# Side-chain swaps in a minibinder against signal peptidase I

The target is signal peptidase I from Candidatus Wildermuthbacteria.

Target sequence: MFSYFLVKEQSMEPFCREGDFVVINRMSYLFSRPKVGQLVVLKDPRDPSRHIIKRIVALKDSFVWVEGDNKERSTDSRDFGWVSVKALLGQAKVVKRPSR

Starting binder sequence: QDYIEQAKRVLDGMEGVLEDIKAAREDEDREILRVIFEIAREDFEQAYDFMKEFLENPDSLSDEEIEELKRMIREIKKLFKEFKDEVREILKQ

A model of the two together, with the target as the first chain:
């Protein structure tokens, strides 16, 4: 039910940086539907062997519009359009490390 | 009947969450483990609340469906207790 991986891209900076970890909750959409503002992991529409992290910015029926927080460094729905809700793996949560 | 099938999927999901917690490695990054435990606790609380909401409108459920939901709620409670025990054990190491 949980997956985690190392962030290897810059599309969600400054919220999520290369080298951070994210945890994917695969239970996310058993109880509820996707909502605007949620951080999600999905299969890359351009390369389904890869996963990408984006934020939901709009909803339409069974589709989501996703964008990276780093608009200038993100390939997202502005490039590949609406994405089926079925392509979402789950809601992501960034691992926040204690600051010392 | 749709309620019962959805409740069964939720229960199956929570069993999977517990199995993932049990498989957690002692050498996993503690910050990753803390995030996983927080998410899992929230999932258990939501699963419990989800199933209890079906019992709030019993007129739409048969006696058989009510008893099955009660059984699944007891199972969620049992899994949640087991989850809390597992987290304690993992954090001791």
């Amino acid at each position: 039910m949980f997956s985690y991986f190392l962030v290897k891209e810059q599309s969600m900076e400054p919220f999520c940086r290369e080298g951070d970890f994210v945890v994917i909750n695969r239970m996310s959409y058993l109880f509820s539907r996707p909502k605007v503002g949620q951080l999600v992991v999905l299969k890359d529409p351009r390369d389904p062997s890869r996963h990408i992290i984006k934020r939901i910015v709009a909803l339409k029926d069974s589709f989501v519009w996703v964008e990276g927080d780093n608009k200038e460094r993100s390939t997202d729905s502005r490039d590949f359009g609406w994405v089926s809700v079925k392509a979402l793996l789950g809601q992501a949560k960034v691992v926040k490390r204690p600051s010392r | 009947q749709d309620y019962i099938e959805q409740a069964k999927r939720v229960l199956d999901g929570m069993e999977g969450v517990l199995e993932d917690i049990k498989a957690a490695r002692e050498d996993e990054d503690r910050e990753i483990l803390r995030v996983i435990f927080e998410i899992a606790r929230e999932d258990f609380e939501q699963a419990y609340d989800f199933m209890k909401e079906f019992l709030e409108n019993p007129d739409s459920l048969s006696d058989e469906e009510i008893e099955e939901l009660k059984r699944m709620i007891r199972e969620i409670k049992k899994l949640f207790k087991e989850f809390k025990d597992e987290v304690r054990e993992i954090l001791k190491q």

All structures and binding effects described here are computed predictions; none has been measured in a laboratory.

## 1. G13I and V35I

In the starting binder, our first incumbent, G13 on helix 1 grazes target M1 and M27, while V35 on helix 2 rests against target V23, K93 and V95. Predicted binding under G13I and V35I is impaired.

The mutant cannot be placed reliably on the target. Both swaps add bulk, so crowding is a plausible cause.

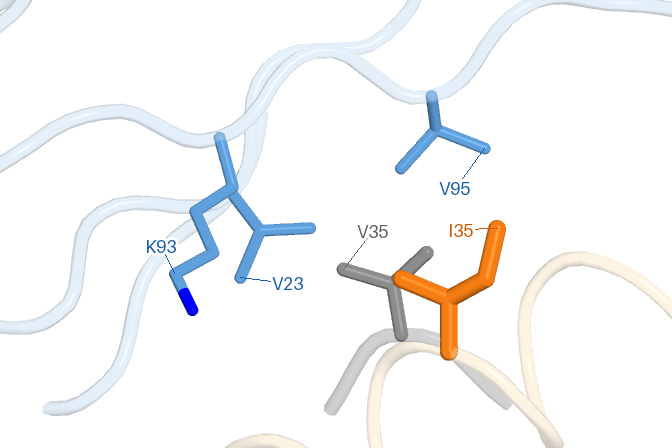
V35I beside target V23, K93 and V95, with the old side chain gray, the new one orange and target residues blue. Each close-up shows one of several predicted models, with close polar atoms joined by dashes; the text goes by what most predictions agree on, which may be fewer bonds.

## 2. V10W, D29Q and I39W

Binder V10 touches target F31, loop residue D29 skims target R97, and I39 on helix 2 lies against target F2, V23, N25 and K93. With these swaps introduced, predicted affinity falls.

No dependable complex emerges. Position 39 is already well surrounded and may lack room for a rigid indole, though V10W could also interfere.

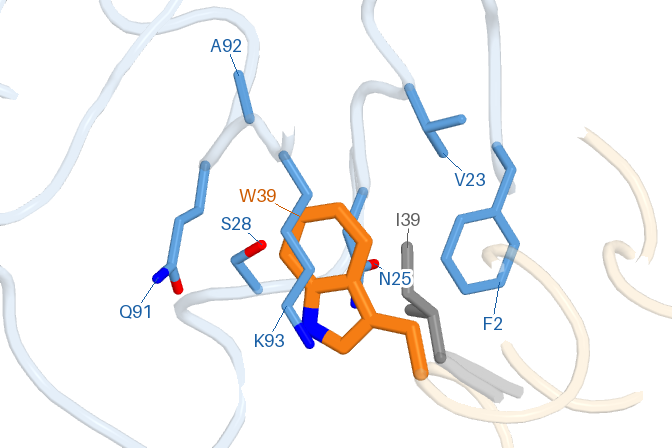
I39W among target F2, V23, N25 and K93.

## 3. M14I, G16V and D43I

On helix 1, M14 contacts target M27 and G16 brushes target M1. On helix 2, D43 hydrogen-bonds to target N25 and also meets M27. With these swaps, the modelled complex seems more loosely bound.

Its geometry is uncertain, but an isoleucine side chain cannot hydrogen-bond to target N25, which may be part of the cost.

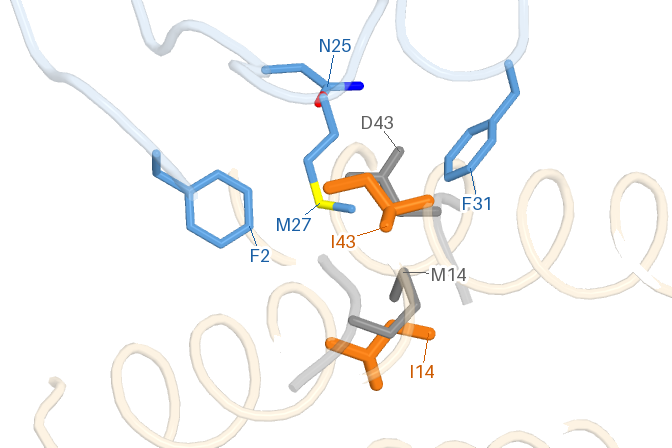
D43I and M14I near target N25, M27 and F31.

## 4. D20P and E31S

D20, late in helix 1, hydrogen-bonds to the backbone of target M1 and F2. Binder E31 only skirts target V95, K96 and P98. Here the pair of swaps lowers predicted binding sharply.

The mutant finds no convincing placement. Proline removes the hydrogen-bonding carboxylate and tends to disrupt helices, making it the likelier culprit.

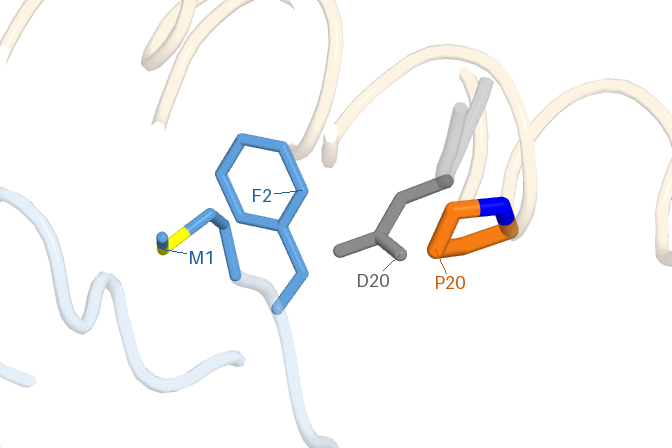
D20P, laid onto the earlier design's pose, with target M1 and F2.

## 5. A24K, D43N and F50L

Binder loop residue A24 has no lasting target contact, D43 pairs with target N25 and touches M27, and F50 on helix 2 leans on target F31. This mutant should bind the target more avidly than the incumbent, and all three swaps carry forward.

N43 keeps the hydrogen bond and now lies against target F31. L50 only brushes target L30 and F31, and K24 stays free. Binder D20 settles against target M1 but loses its bond to F2, and binder E28 stops packing against target Y4. A neutral amide may suit the greasy surroundings of position 43 better than a charge, although no swap is tested alone.

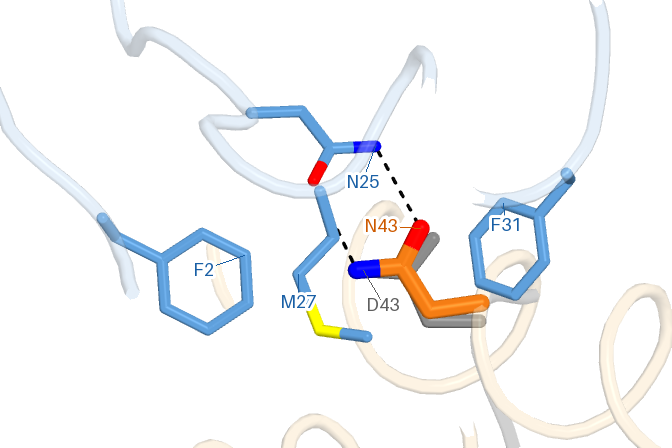
D43N with target N25, M27 and F31.

## 6. I36M and A40V

I36 and A40, a turn apart on helix 2, both contact target F2, and I36 also reaches target V23. Under I36M and A40V, predicted binding is severely impaired.

There is no trustworthy structure to inspect. Branched valine may take space the target's phenyl ring needs, or methionine may fit it less neatly than isoleucine.

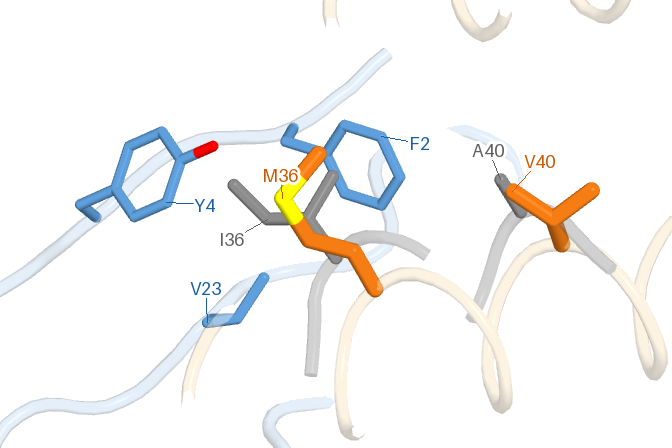
I36M and A40V next to target F2, Y4 and V23.

## 7. G16I, D20E and N43S

Binder G16 grazes target M1, and D20 rests on that residue and bonds to its backbone. Binder N43 engages target N25 and F31. With these swaps introduced, computed affinity falls steeply.

I16 now contacts target M1, E20 meets target M1 and F2 without a hydrogen bond, and S43 keeps both partners. Elsewhere, binder Q6, M14 and I36 lose their respective links to target L30, M27 and V23. These scattered losses suggest poorer seating, perhaps from bulk at position 16.

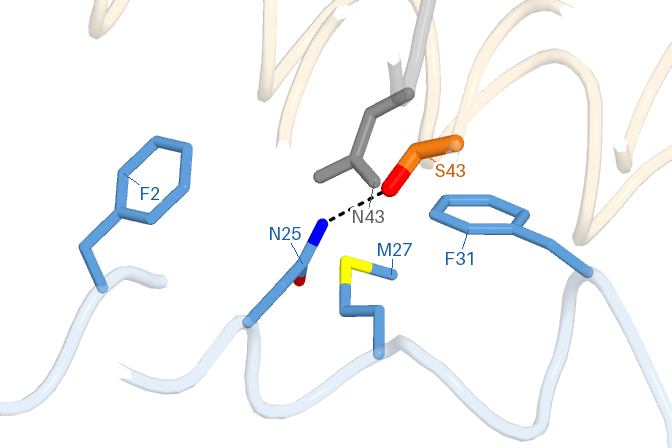
N43S alongside target N25, M27 and F31.

## 8. G16L, I21F and A40Y

On helix 1, G16 and I21 lightly touch target M1 and F2, respectively, while binder A40 sits directly against F2. With all three enlarged, the modelled complex seems far more loosely bound.

The new contacts cannot be read with confidence. The swaps probably overfill the space around the target's first residues.

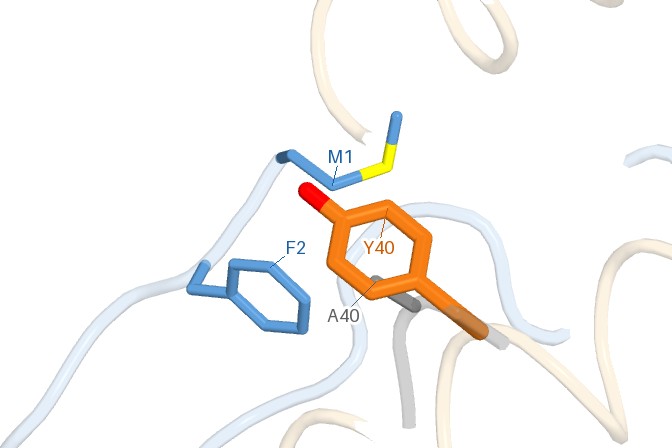
A40Y beside target M1 and F2.

## 9. V17I, E31Y and A40L

Binder V17 lies against target M1 and F2, E31 skims target V95, and A40 meets target F2. Here the swaps lower predicted binding greatly.

No reliable arrangement results. This is another heavy loss involving a larger residue at 40, which suggests that alanine leaves necessary room for target F2.

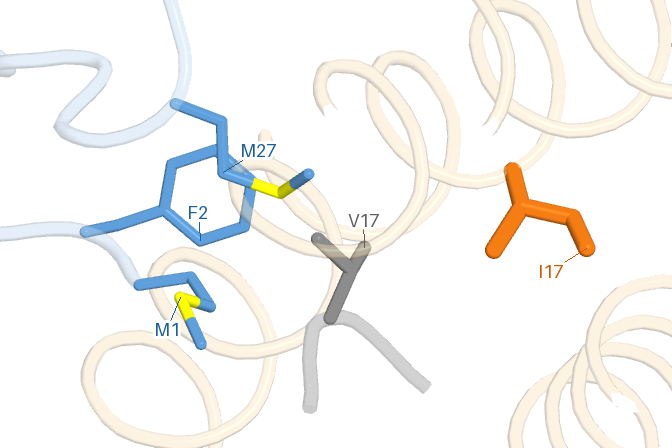
V17I, superposed on the earlier design's pose, with target M1, F2 and M27.

## 10. R9Q, I36A and N43R

Binder R9 brushes target L30, I36 covers target F2 and V23, and N43 bonds to target N25 beside F31. This mutant is expected to bind much less avidly than the incumbent.

Its placement is unresolved. Alanine presumably strips hydrophobic surface from the middle of the interface, and arginine may be too long to replace the amide.

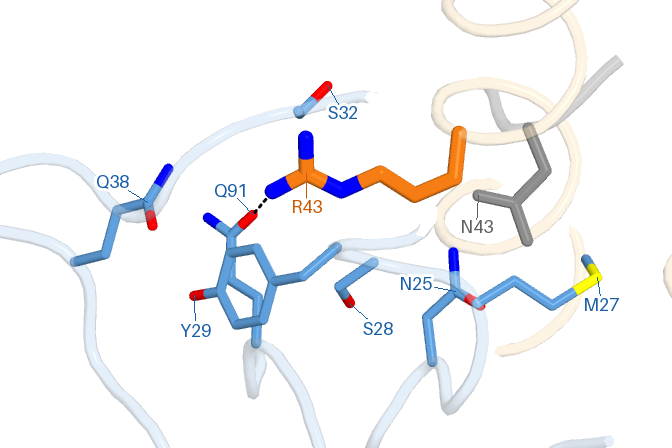
N43R near target N25, M27, S32 and Q91.

## 11. A23E, V35A and L50R

Binder A23 has no regular partner, V35 contacts target V23 and V95, and L50 grazes target L30 and F31. Predicted binding under these swaps is impaired.

R50 gains a hydrogen bond to the backbone of target F31, but A35 scarcely reaches its partners and E23 finds none. Binder Q6 loses its bond to target L30, and packing against target M1 and M27 thins. The new bond apparently cannot repay those losses.

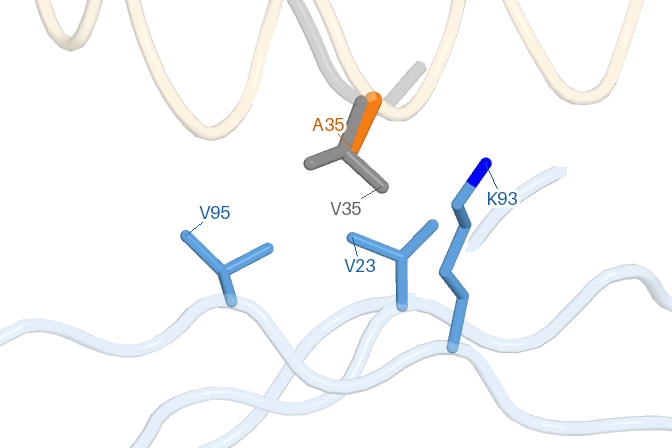
V35A facing target V23, K93 and V95.

## 12. Q6Y, I39M and E89R

Q6, early in helix 1, bonds to the backbone of target L30. Binder I39 touches target F2, V23, N25 and K93, while E89 on helix 3 has no stable contact. With these swaps introduced, predicted affinity rises, and the mutant becomes the incumbent.

Y6 keeps the bond and adds packing against target L30. M39 retains isoleucine's partners and extends to target A92. R89 stays unengaged, and binder M14 leaves target M27. The aromatic ring and the flexible methionine plausibly bury more surface, but their contributions cannot be separated.

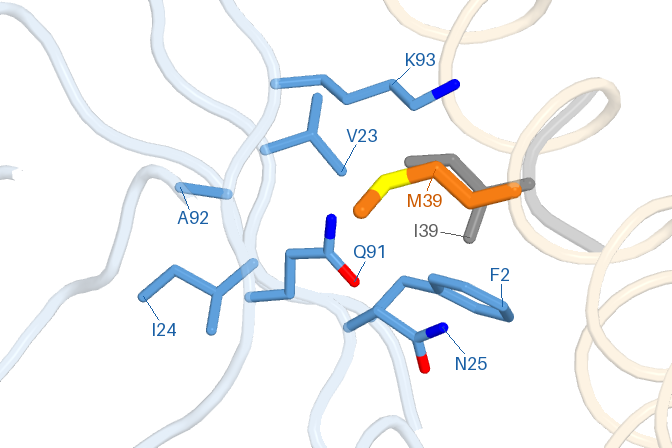
I39M among target F2, V23, N25, A92 and K93.

## 13. G16Y, V17M and A47W

Binder G16 skims target M1, V17 meets target F2, and A47 on helix 2 touches target F31. With these swaps, the computed complex seems more loosely bound.

Y16 reaches target M27, M17 and W47 keep their predecessors' partners, and binder E38 settles against target K93. However, binder Y6 loses its bond to target L30. The extra bulk may disturb the seating of helix 1 even as it adds contacts.

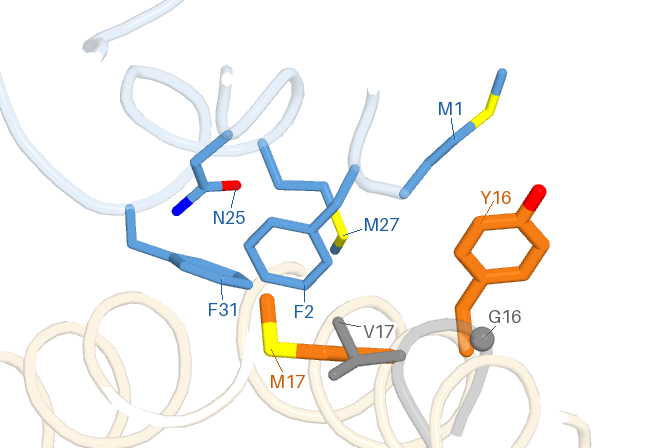
V17M and G16Y with target M1, F2 and M27.

## 14. M14I and D20E

On the incumbent's helix 1, M14 rests against target F31 and D20 against target M1. Here the two swaps raise predicted binding, and both carry forward.

I14 stays on target F31. E20 hydrogen-bonds to the backbone of target M1 and F2 and lies against F2, probably helped by its extra methylene. Binder R9, V17 and E38 gain packing against target L30, F31 and K93, respectively. These swaps also appear in mutants 3 and 7, so those losses may owe more to the accompanying changes.

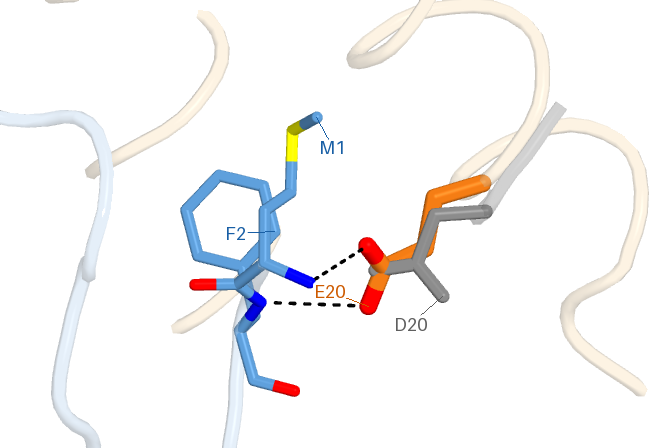
D20E next to target M1 and F2.

## 15. R9A and G16A

Binder R9 now lies along target L30, while G16 still only brushes target M1. The R9A and G16A mutant is expected to bind far less avidly than the incumbent.

No credible placement is found. Trimming arginine presumably uncovers target L30, and even a methyl group may be unwelcome at position 16; either could explain the loss.

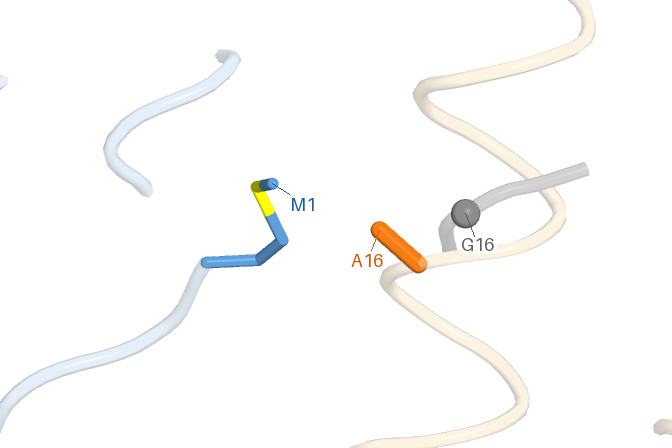
G16A beside target M1.

## 16. I36Y, M39V and E42S

On helix 2, I36 contacts target F2 and V23, M39 spans these plus target N25, Q91, A92 and K93, and E42 forms a salt bridge with K93. Predicted binding under these swaps is badly impaired.

Y36 keeps its partners, but V39 falls short of target Q91 and A92, and S42 loses the bridge. Binder E38 stops packing against target K93, and contacts around target M27 and F31 reshuffle. A weaker hold on the target's K93 strand is a likely cause.

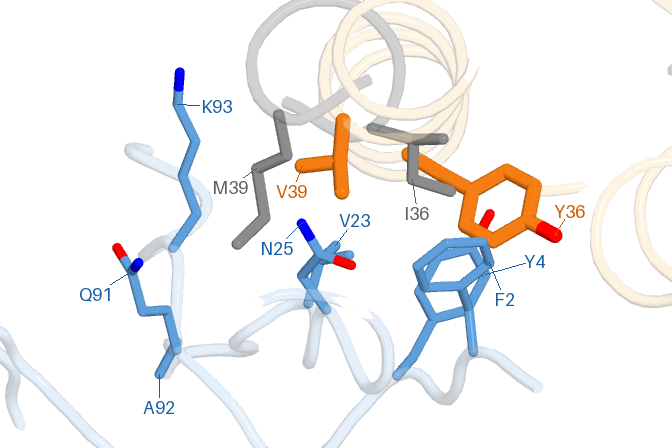
M39V and I36Y with target F2, V23, Q91, A92 and K93.

## 17. E20D, I36V and Q46K

Binder E20 bonds to the backbone of target M1 and F2, I36 covers target F2 and V23, and Q46 touches target F31 and S32. With these swaps introduced, modelled affinity falls.

D20 holds only target M1, and K46 only target F31. V36 keeps its partners and adds target Y4, which also bonds to binder K24, but binder R9 and V17 leave target L30 and F31, respectively. Much of what mutant 14 gained is undone, consistent with aspartate's shorter reach.

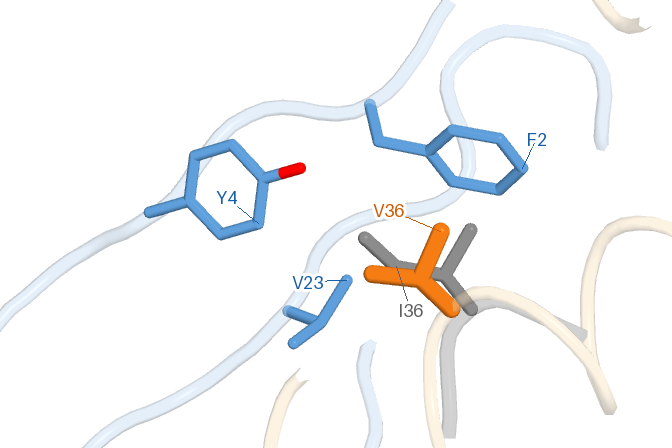
I36V near target F2, Y4 and V23.

## 18. Y6L, E31K and I32V

Binder Y6 both bonds to and rests on target L30. Early in helix 2, E31 grazes target V95 and R97, and I32 nestles against target Y4, F21 and V95. With these swaps, the predicted complex seems much more loosely bound.

The binder shifts position. L6 has no lasting contact, K31 and V32 hold only target V95, and binder R9 and V10 pull away from the target's L30–F31 loop. New contacts from binder I36, Q46 and A47 apparently cannot compensate for weakening both ends of the interface.

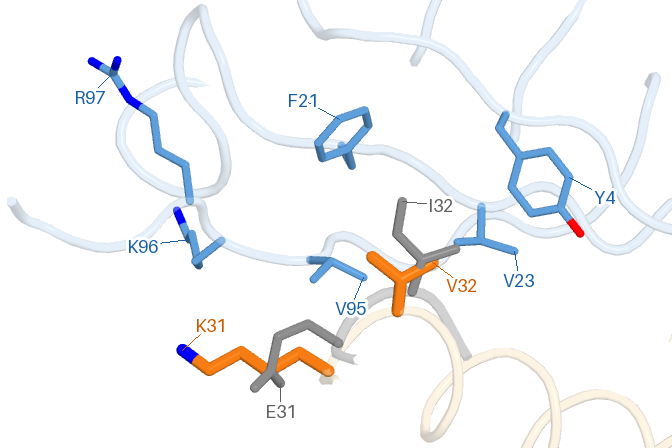
I32V and E31K with target Y4, F21, V95 and R97.

## The final design and what the target wants

Mutant 14 is the overall best, predicted to bind far better than the starting design. It carries Q6Y, M14I, D20E, A24K, I39M, D43N, F50L and E89R, and its interface is modelled with confidence.

Final binder sequence: QDYIEYAKRVLDGIEGVLEEIKAKREDEDREILRVIFEMARENFEQAYDLMKEFLENPDSLSDEEIEELKRMIREIKKLFKEFKDEVRRILKQ

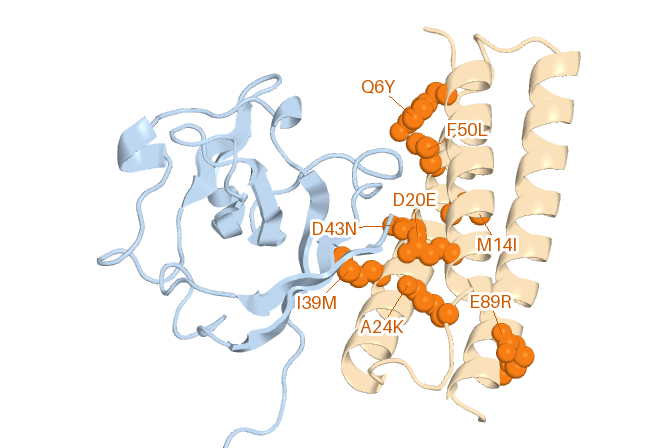
The whole final complex, with the target pale blue, the binder pale orange and side chains that differ from the start as orange spheres.

The predictions favor a closely fitted hydrophobic face on helix 2. Binder I32, V35 and I36 cover the target's strand residues F2, Y4, F21 and V23 and nearby V95, while a long, flexible M39 reaches target Q91 through K93. Beside them, acidic E38 and E42 pair with target K93, D29 pairs with target R97, and the neutral amide of N43 bonds to target N25.

On helix 1, they favor a hydrogen-bonding aromatic at 6, with the long R9 and aliphatic V10, I14 and V17 covering target L30 and F31. Glutamate at 20 holds the backbone of target M1 and F2.

They disfavor enlarging binder G16 or A40, resizing V35 or replacing I36, placing proline at 20 or tryptophan at 39, and removing the partners of target L30 and K93. Because the swaps come in groups, the best-supported cautions are those that recur: keep glycine at 16, isoleucine at 36 and alanine at 40.